Target, a bacterial VOC domain-containing protein: MSQQSKNTSASLIPCLRYRDVAKAIDWLRHAFGFECQRQYRDEQVGITHAQLAFGNGMLMVGPVADSEYGRQLRQPDEIGGASTQGIYVIVNSADALYAQAKAAGAQIVVELKDEDYGGRGFTCRDIEGHLWSFGTYDPWADEAAGTVAQA

Starting design, a 67-residue minibinder: QLEDITLNKKQTDGLTILFKEKFDKRKYELFKSAREIGNNGVYYALLFLLERKYPDEFEEIMRKYRR

Modelled complex:
């Protein structure tokens, strides 16, 4: 713990880039239930940065950019529809979120199911192909993972 | 509550000068570098720090260069 921040809600914040960031923000709010907490616009180019909250977690999004930093990031369609990361989100009801995401057009990759270790979840790709998993399994609530009888 | 901040070039440049005036050299170089290389997480975190610590001066720059 010597280098961890002492007073923060979430220590890890995923950062994603979108080609149409305004549309992506609206989609993430509608499909996944994110709340846009803060966004910055440049008058000429539109949204340049936004911070979306989900419970105690946060996602940062911004436009794809041909900058020194931006060139370190590839979009899913540039690498064969794959991703080099996935984001796991703890939710209260995987079924409700699955229905909401599917209705918004998320591409289901792993169908909604119960997990052998407990909990229930699914995996999908968002409007621009980024990979997301949603599940009721909460590693923080069950520190010993599987300490209760199997369902 | 959404905080939605629109910046034009003159506002961005003015806030950069304000950052240089209010923070030490190390933090200013980080702010400049993050903007130049497109490291948005760092850049906007430092911009937010400027707004939080110097809100009146920040708003004055925003008003002064609004078109």
């Amino acid at each position: 713990m010597s280098q961890q921040s002492k007073n923060t809600s979430a220590s890890l914040i995923p950062c994603l880039r979108y080609r149409d960031v305004a549309k992506a923000i609206d989609w993430l709010r509608h499909a996944f239930g994110f709340e846009c907490q803060r966004q910055y616009r440049d008058e000429q180019v539109g949204i340049t940065h936004a911070q979306l909250a989900f419970g105690n977690g946060m996602l940062m999004v911004g436009p794809v950019a041909d900058s020194e930093y931006g060139r370190q990031l590839r979009q899913p369609d540039e690498i064969g529809g794959a991703s080099t990361q996935g984001i796991y989100v703890i939710v209260n009801s995987a079924d409700a979120l699955y229905a909401q995401a599917k209705a918004a057009g998320a591409q289901i990759v792993v169908e909604l199911k119960d997990e052998d270790y407990g909990g229930r979840g699914f995996t999908c790709r968002d409007i621009e192909g980024h990979l997301w998993s949603f599940g009721t399994y909460d590693p923080w609530a069950d520190e010993a993972a599987g300490t209760v009888a199997q369902a | 509550q959404l905080e939605d901040i629109t910046l034009n070039k003159k506002q961005t440049d003015g806030l950069t000068i304000l950052f240089k005036e209010k923070f030490d050299k190390r933090k200013y170089e980080l702010f400049k570098s993050a903007r130049e290389i497109g490291n948005n997480g760092v850049y906007y975190a430092l911009l937010f720090l400027l707004e939080r610590k110097y809100p009146d001066e920040f708003e004055e720059i925003m008003r002064k260069y609004r078109r």

The site centred on an exposed target strand running through Q37, R38, Q39, Y40 and R41. Binder residues 3 to 7 paired with it backbone to backbone, continuing to target E43. The binder's third helix lay across target R38, Y40, T48 and H49, while the end of its second helix and the following loop reached target S67, E68 and Y69. All structures and binding effects described here came from computation, not experiment.

## Mutant 1: F48Y

Binder F48, in the third helix, rested against target R38. With tyrosine there, the modelled interface was essentially unchanged, and the starting design remained the parent sequence. The new ring met R38 too, and its hydroxyl apparently added nothing.

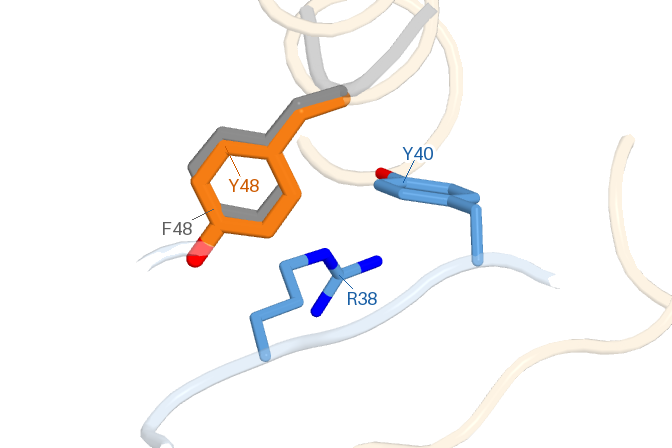
F48Y beside target R38 and Y40, with the old side chain gray, the new one orange and target residues blue, as in all the close-ups. Here and below, any dashes link polar atoms that lie close in one sampled model; the description keeps to bonds found in a majority of the models.

## Mutant 2: Y44K

In the same helix, binder Y44 lay against target Y40, T48 and H49 and hydrogen-bonded to T48. The lysine mutant was predicted to bind far more weakly and was discarded. It had no reliable docked position, probably because a flexible, charged chain could not replace the ring's broad packing surface.

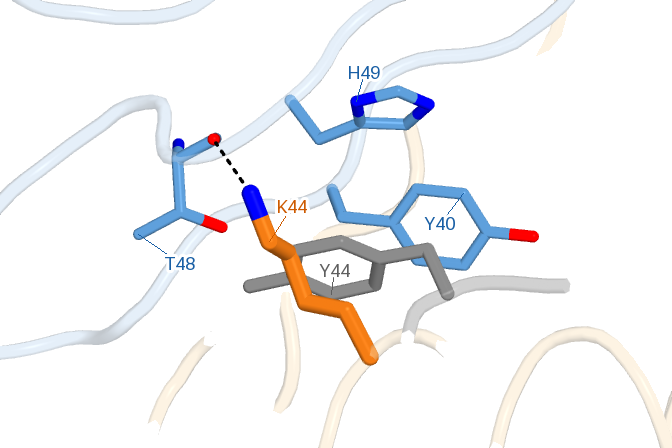
Y44K with target Y40, T48 and H49.

## Mutant 3: L2F

Binder L2, just before the strand, touched target C36, R38 and Q39. Phenylalanine made no appreciable difference to predicted binding, so leucine stayed. The ring kept C36 and Q39 and exchanged R38 for Q37, seemingly an even trade.

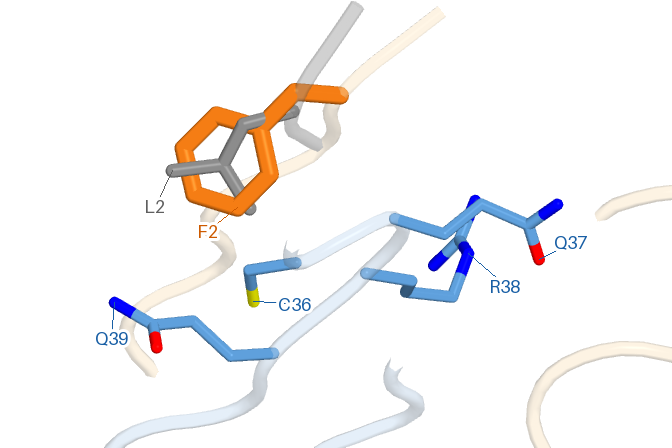
L2F with target C36, Q37, R38 and Q39.

## Mutant 4: D4V and F48T

Binder D4, in the strand, formed a salt bridge with target R41 and a hydrogen bond with Q39; binder F48 leaned on target R38. The modelled interface improved, and this mutant became the parent sequence. V4 packed against target R41, and the new threonine hydrogen-bonded to target Y40. Valine's preference for strands, the new bond, or both may have outweighed the lost salt bridge, but neither change was tested alone.

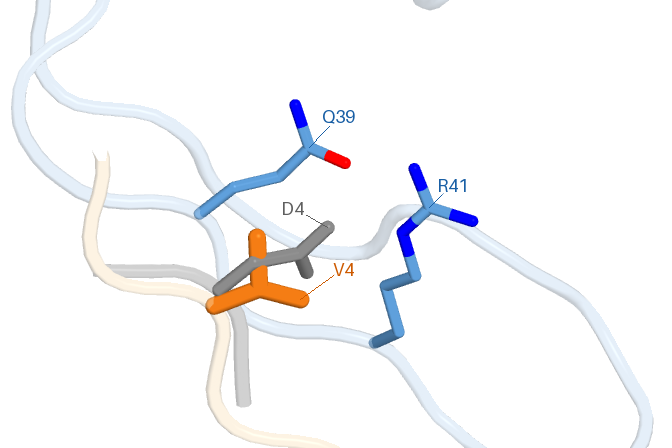
D4V with target Q39 and R41.

## Mutant 5: I5D

Binder I5 made backbone hydrogen bonds to target Q39 and R41 and laid its side chain against Y40. Aspartate weakened predicted binding and was not kept. It preserved those contacts and even added a salt bridge to target R38. That gain probably could not pay for placing a charged, poor strand former against an aromatic ring.

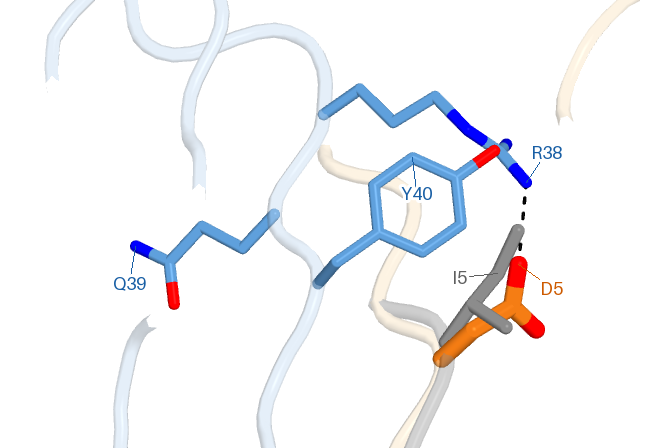
I5D with target R38, Q39 and Y40.

## Mutant 6: I5E

Glutamate, a longer acid, next replaced binder I5 against target Y40. The modelled interface deteriorated, and isoleucine was retained. Backbone pairing and the Y40 contact survived, this time without a salt bridge. Together, the two acids suggested that this position favored a hydrophobic side chain.

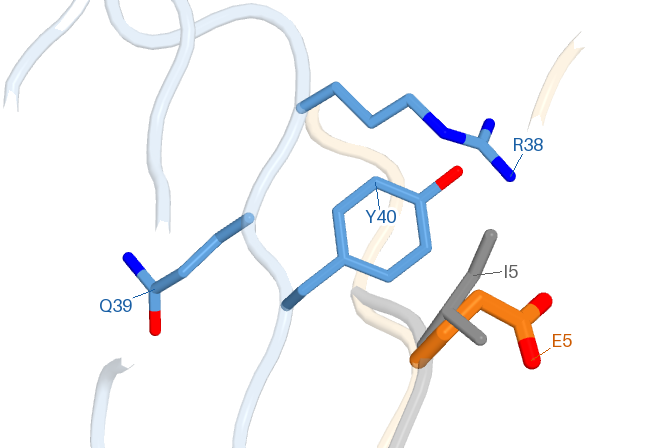
I5E with target R38, Q39 and Y40.

## Mutant 7: G41D

Binder G41, early in the third helix, only grazed target H49 and M60. The aspartate mutant was predicted to bind more tightly and became the parent sequence. D41 packed against target C15 and formed a salt bridge with R17. Filling the gap with a complementary charge likely outweighed the loss of hydrogen bonds from binder G38 to target R17 and from binder N40 to target T48.

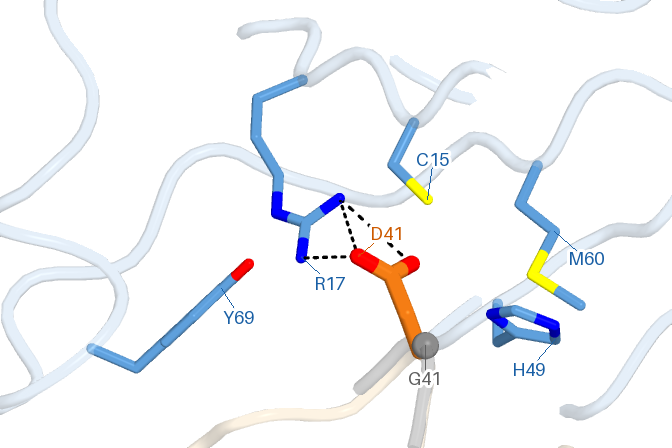
G41D with target C15, R17, H49, M60 and Y69.

## Mutant 8: E3I

Binder E3 paired through its backbone with target Q37 and Q39 and formed a salt bridge with R38. Isoleucine improved the modelled interface and was carried forward. I3 kept the pairing and packed against R38. A branched, strand-favoring residue lying along the arginine was apparently worth more than the ion pair, perhaps because binder E51 already offered R38 a negative charge.

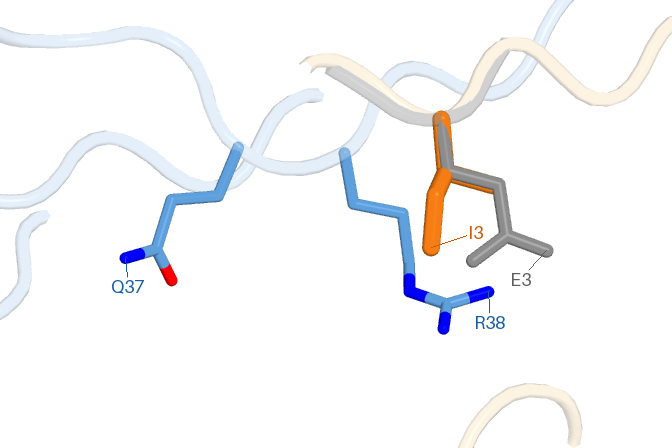
E3I with target Q37 and R38.

## Mutant 9: V4F and E51K

Binder V4 touched target R41, and binder E51, in the third helix, held its salt bridge to target R38. Predicted binding fell sharply, and both changes were dropped. F4 contacted target Q39 instead of R41, while K51 found no lasting partner. Reversing the charge beside R38 was a plausible cause, although the phenylalanine may have shared the blame.

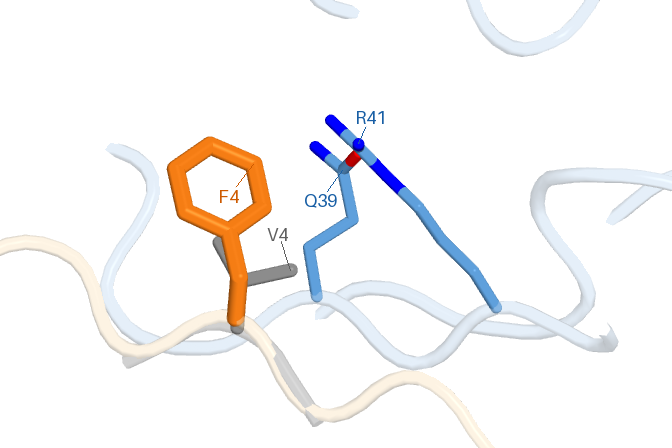
V4F with target Q39 and R41.

## Mutant 10: Q1S

At the binder's N terminus, Q1 merely brushed target E35 and Q37. Serine left the modelled interface much as it was, and the parent sequence stood. S1 made the same faint contacts, as might be expected at a loose chain end.

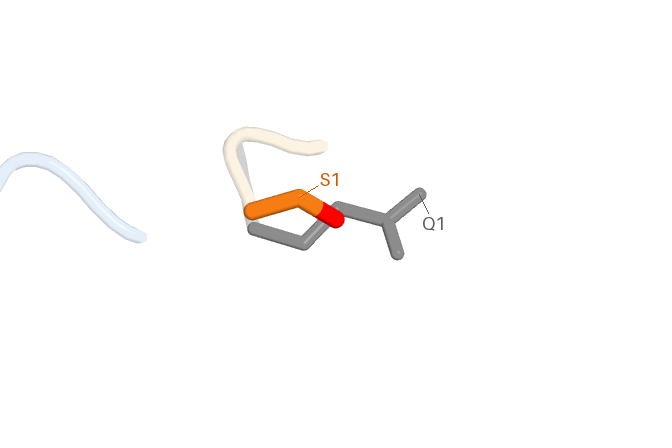
Q1S, with no target residue near enough to be drawn.

## Mutant 11: D41F

Binder D41 sat against target C15 and paired its charge with R17. With phenylalanine, the modelled interface deteriorated greatly, so aspartate stayed. The ring touched target C15, R17, M60, V61 and Y69, but the salt bridge was gone. Wider contact did not compensate, probably because the ring crowded a space suited to a small acid.

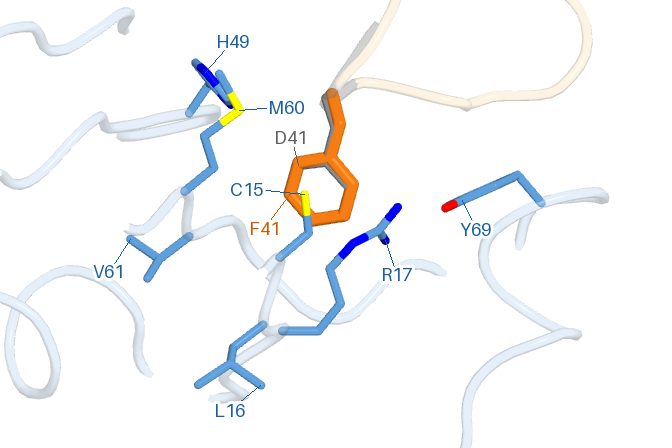
D41F with target C15, L16, R17, H49, M60, V61 and Y69.

## Mutant 12: K22L and E60A

Binder K22 and E60, in the first and fourth helices, had no steady contact with the target. Predicted binding held level, and neither change was adopted. The replacements also stayed clear of the interface, which likely explained the indifference.

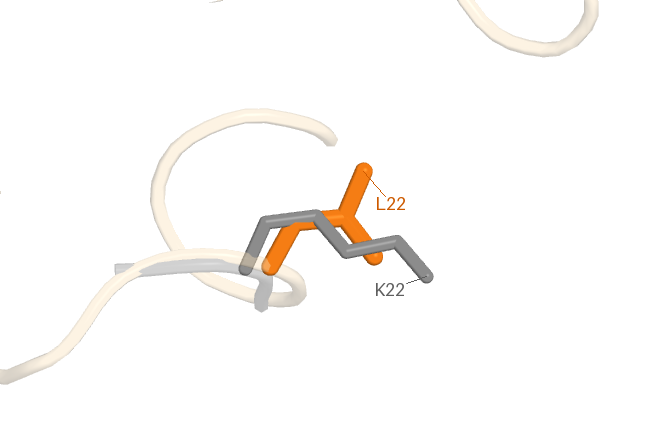
K22L, with no target residue close enough to appear.

## Mutant 13: L2V and N39Q

Binder L2 now touched target C36, Q37 and R38, and binder loop residue N39 rested on target Y69. This mutant was predicted to bind more weakly and was set aside. V2 reached only C36, while the glutamine still met Y69. Binder G38 regained its bond to target R17, but binder D41 lost its salt bridge there, and binder T48 lost a hydrogen bond to target Q51 that the parent had acquired. Either reduced packing or a disturbed loop could have been responsible.

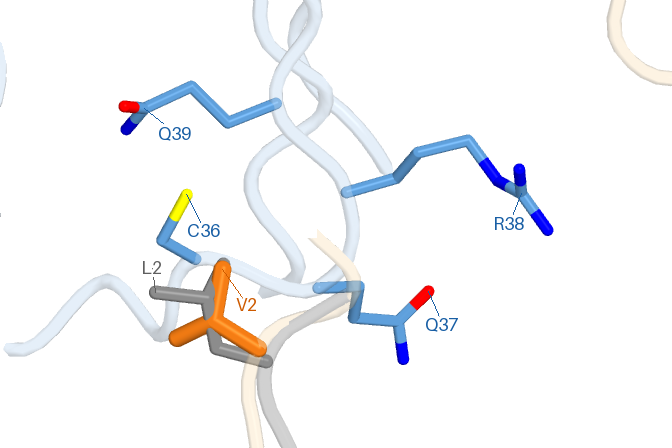
L2V with target C36, Q37, R38 and Q39.

## Mutant 14: L7D and R52I

Binder L7 ended the strand with backbone bonds to target R41 and E43; binder R52, in the third helix, sat near the like charge of target R38. The modelled interface deteriorated severely, and the parent sequence was kept. D7 retained the backbone bonds but lay close to target D42, and I52 hardly reached R38. Repulsion between the acids may have outweighed any relief at R38, though the changes were not separated.

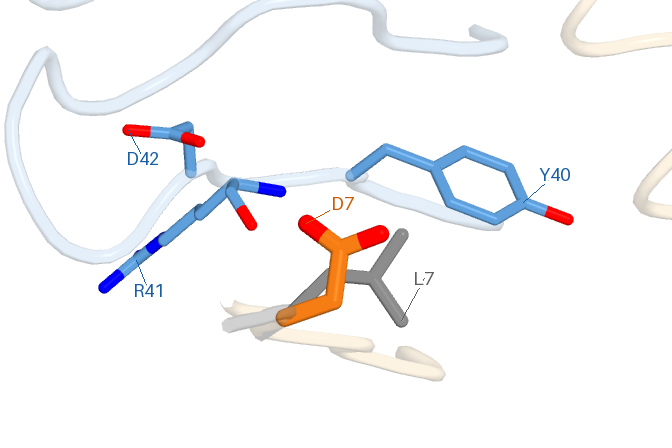
L7D with target Y40, R41 and D42.

## Mutant 15: N8L and G38R

Binder N8 touched target E43, and binder G38, in the loop after the second helix, lightly contacted target S67 and Y69. Much weaker binding was predicted, and the pair was rejected. L8 still met E43 and the arginine packed against S67, but binder I37 lost a backbone bond to target E68, and binder T48 its bond to target Q51. Replacing glycine may have strained the loop, although a cost from N8L could not be excluded.

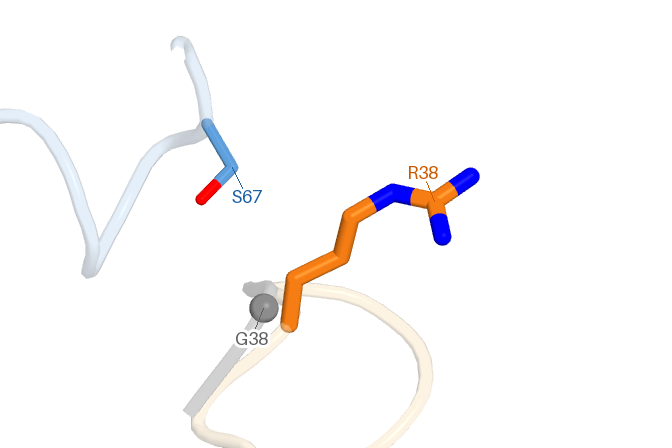
G38R with target S67.

## Mutant 16: L2W and I37H

Binder L2 lay against target C36, Q37 and R38. Binder I37, ending the second helix, packed and made backbone bonds with target E68 and Y69. The modelled interface deteriorated, so neither change was kept. W2 traded target R38 for R29, while H37 lost the backbone bond to E68 and the packing on Y69. The looser hold on Y69 offered one explanation, and tryptophan's bulk another.

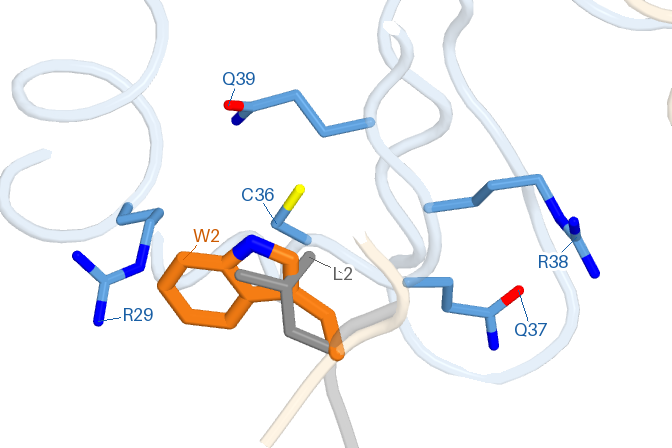
L2W with target R29, C36, Q37, R38 and Q39.

## Mutant 17: L2F and Y44N

Phenylalanine again replaced binder L2 beside target C36, while asparagine replaced binder Y44, which touched target Y40, T48 and H49. Predicted binding dropped steeply, and the parent sequence remained. F2 met target C36, Q37 and Q39 as before; N44 kept Y40 and H49 but lost target T48 altogether. Because L2F alone had been neutral in an earlier parent, losing the tyrosine was the likelier cause.

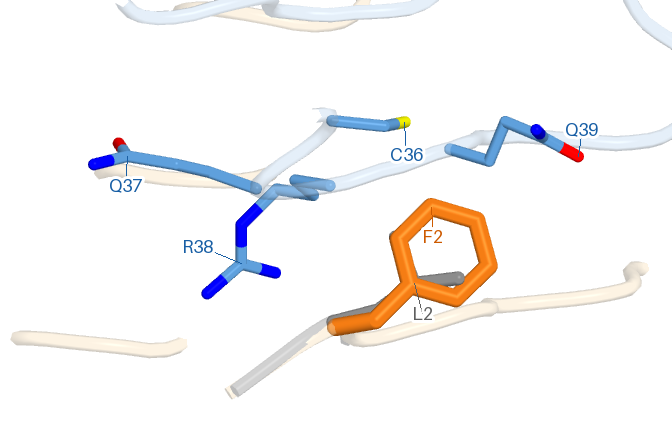
L2F with target C36, Q37, R38 and Q39.

## Mutant 18: Y44S

Serine alone replaced binder Y44 over target Y40, T48 and H49. The mutant was predicted to bind more weakly and was not retained. Like asparagine, S44 kept Y40 and H49 but lost target T48, and a new hydrogen bond from binder D41 to target H49 did not make up for it. Tyrosine's ring and reach appeared to matter, though the contacts did not explain why serine fared less badly than the other replacements.

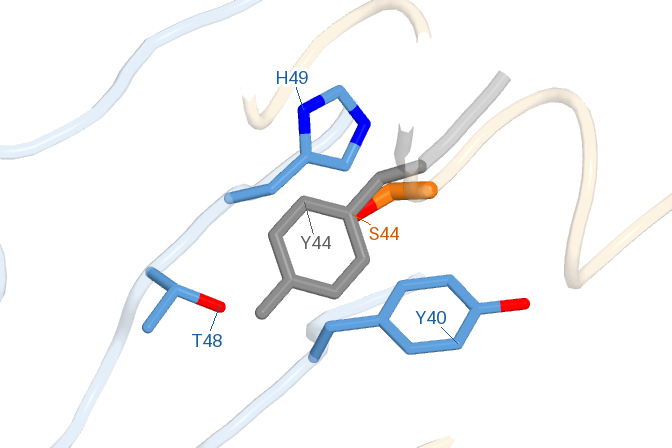
Y44S with target Y40, T48 and H49.

## Mutant 19: Q1N and N40A

Binder Q1 skimmed target E35 and Q37, and binder N40, starting the third helix, now only skimmed target T48 and H49. The modelled interface neither gained nor lost appreciably, and the parent sequence was unchanged. N1 brushed target Q37, and A40 brushed target R17, T48 and H49, suggesting that both positions were peripheral.

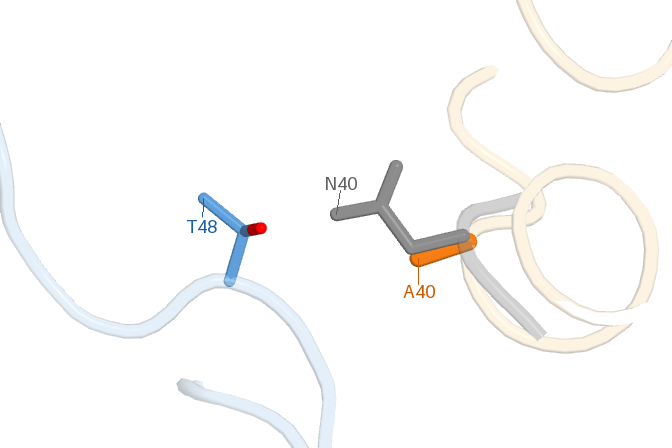
N40A with target T48.

## The final design

The best design was mutant 8, which combined E3I, D4V, G41D and F48T. It had a confidently modelled interface and was predicted to bind far more tightly than the starting design.

Final sequence: QLIVITLNKKQTDGLTILFKEKFDKRKYELFKSAREIGNNDVYYALLTLLERKYPDEFEEIMRKYRR

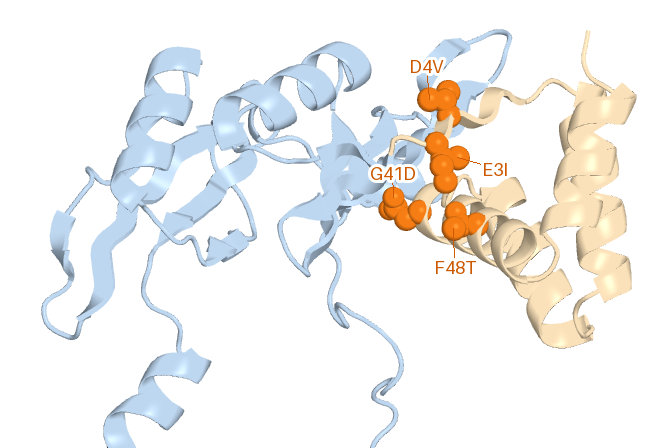
The whole final complex, with the target pale blue, the binder pale orange and the side chains that differ from the start as orange spheres.

The predictions favored a binder strand paired with target Q37 to E43, carrying branched hydrophobic side chains: isoleucine at binder position 3 against target R38, and at position 5 against target Y40. From the helix, they favored a small acid at binder position 41 facing target R17, and tyrosine at position 44 spanning target Y40, T48 and H49. Support for binder V4, T48, I37 and E51 came only from paired changes, but pointed to a compact residue on target R41, a hydrogen-bonding one near target Y40 and Q51, a hydrophobic one on target Y69 and an acid beside target R38.

The predictions disfavored acids at binder position 5, a bulky ring at 41, and lysine or small polar residues at 44. Less certainly, they argued against placing like charges near target D42 or R38 and against replacing binder G38. Binder positions 1, 22, 40 and 60 tolerated the changes tried. Added contacts or salt bridges were no guarantee of tighter predicted binding, which seemed to depend on each side chain suiting its surroundings.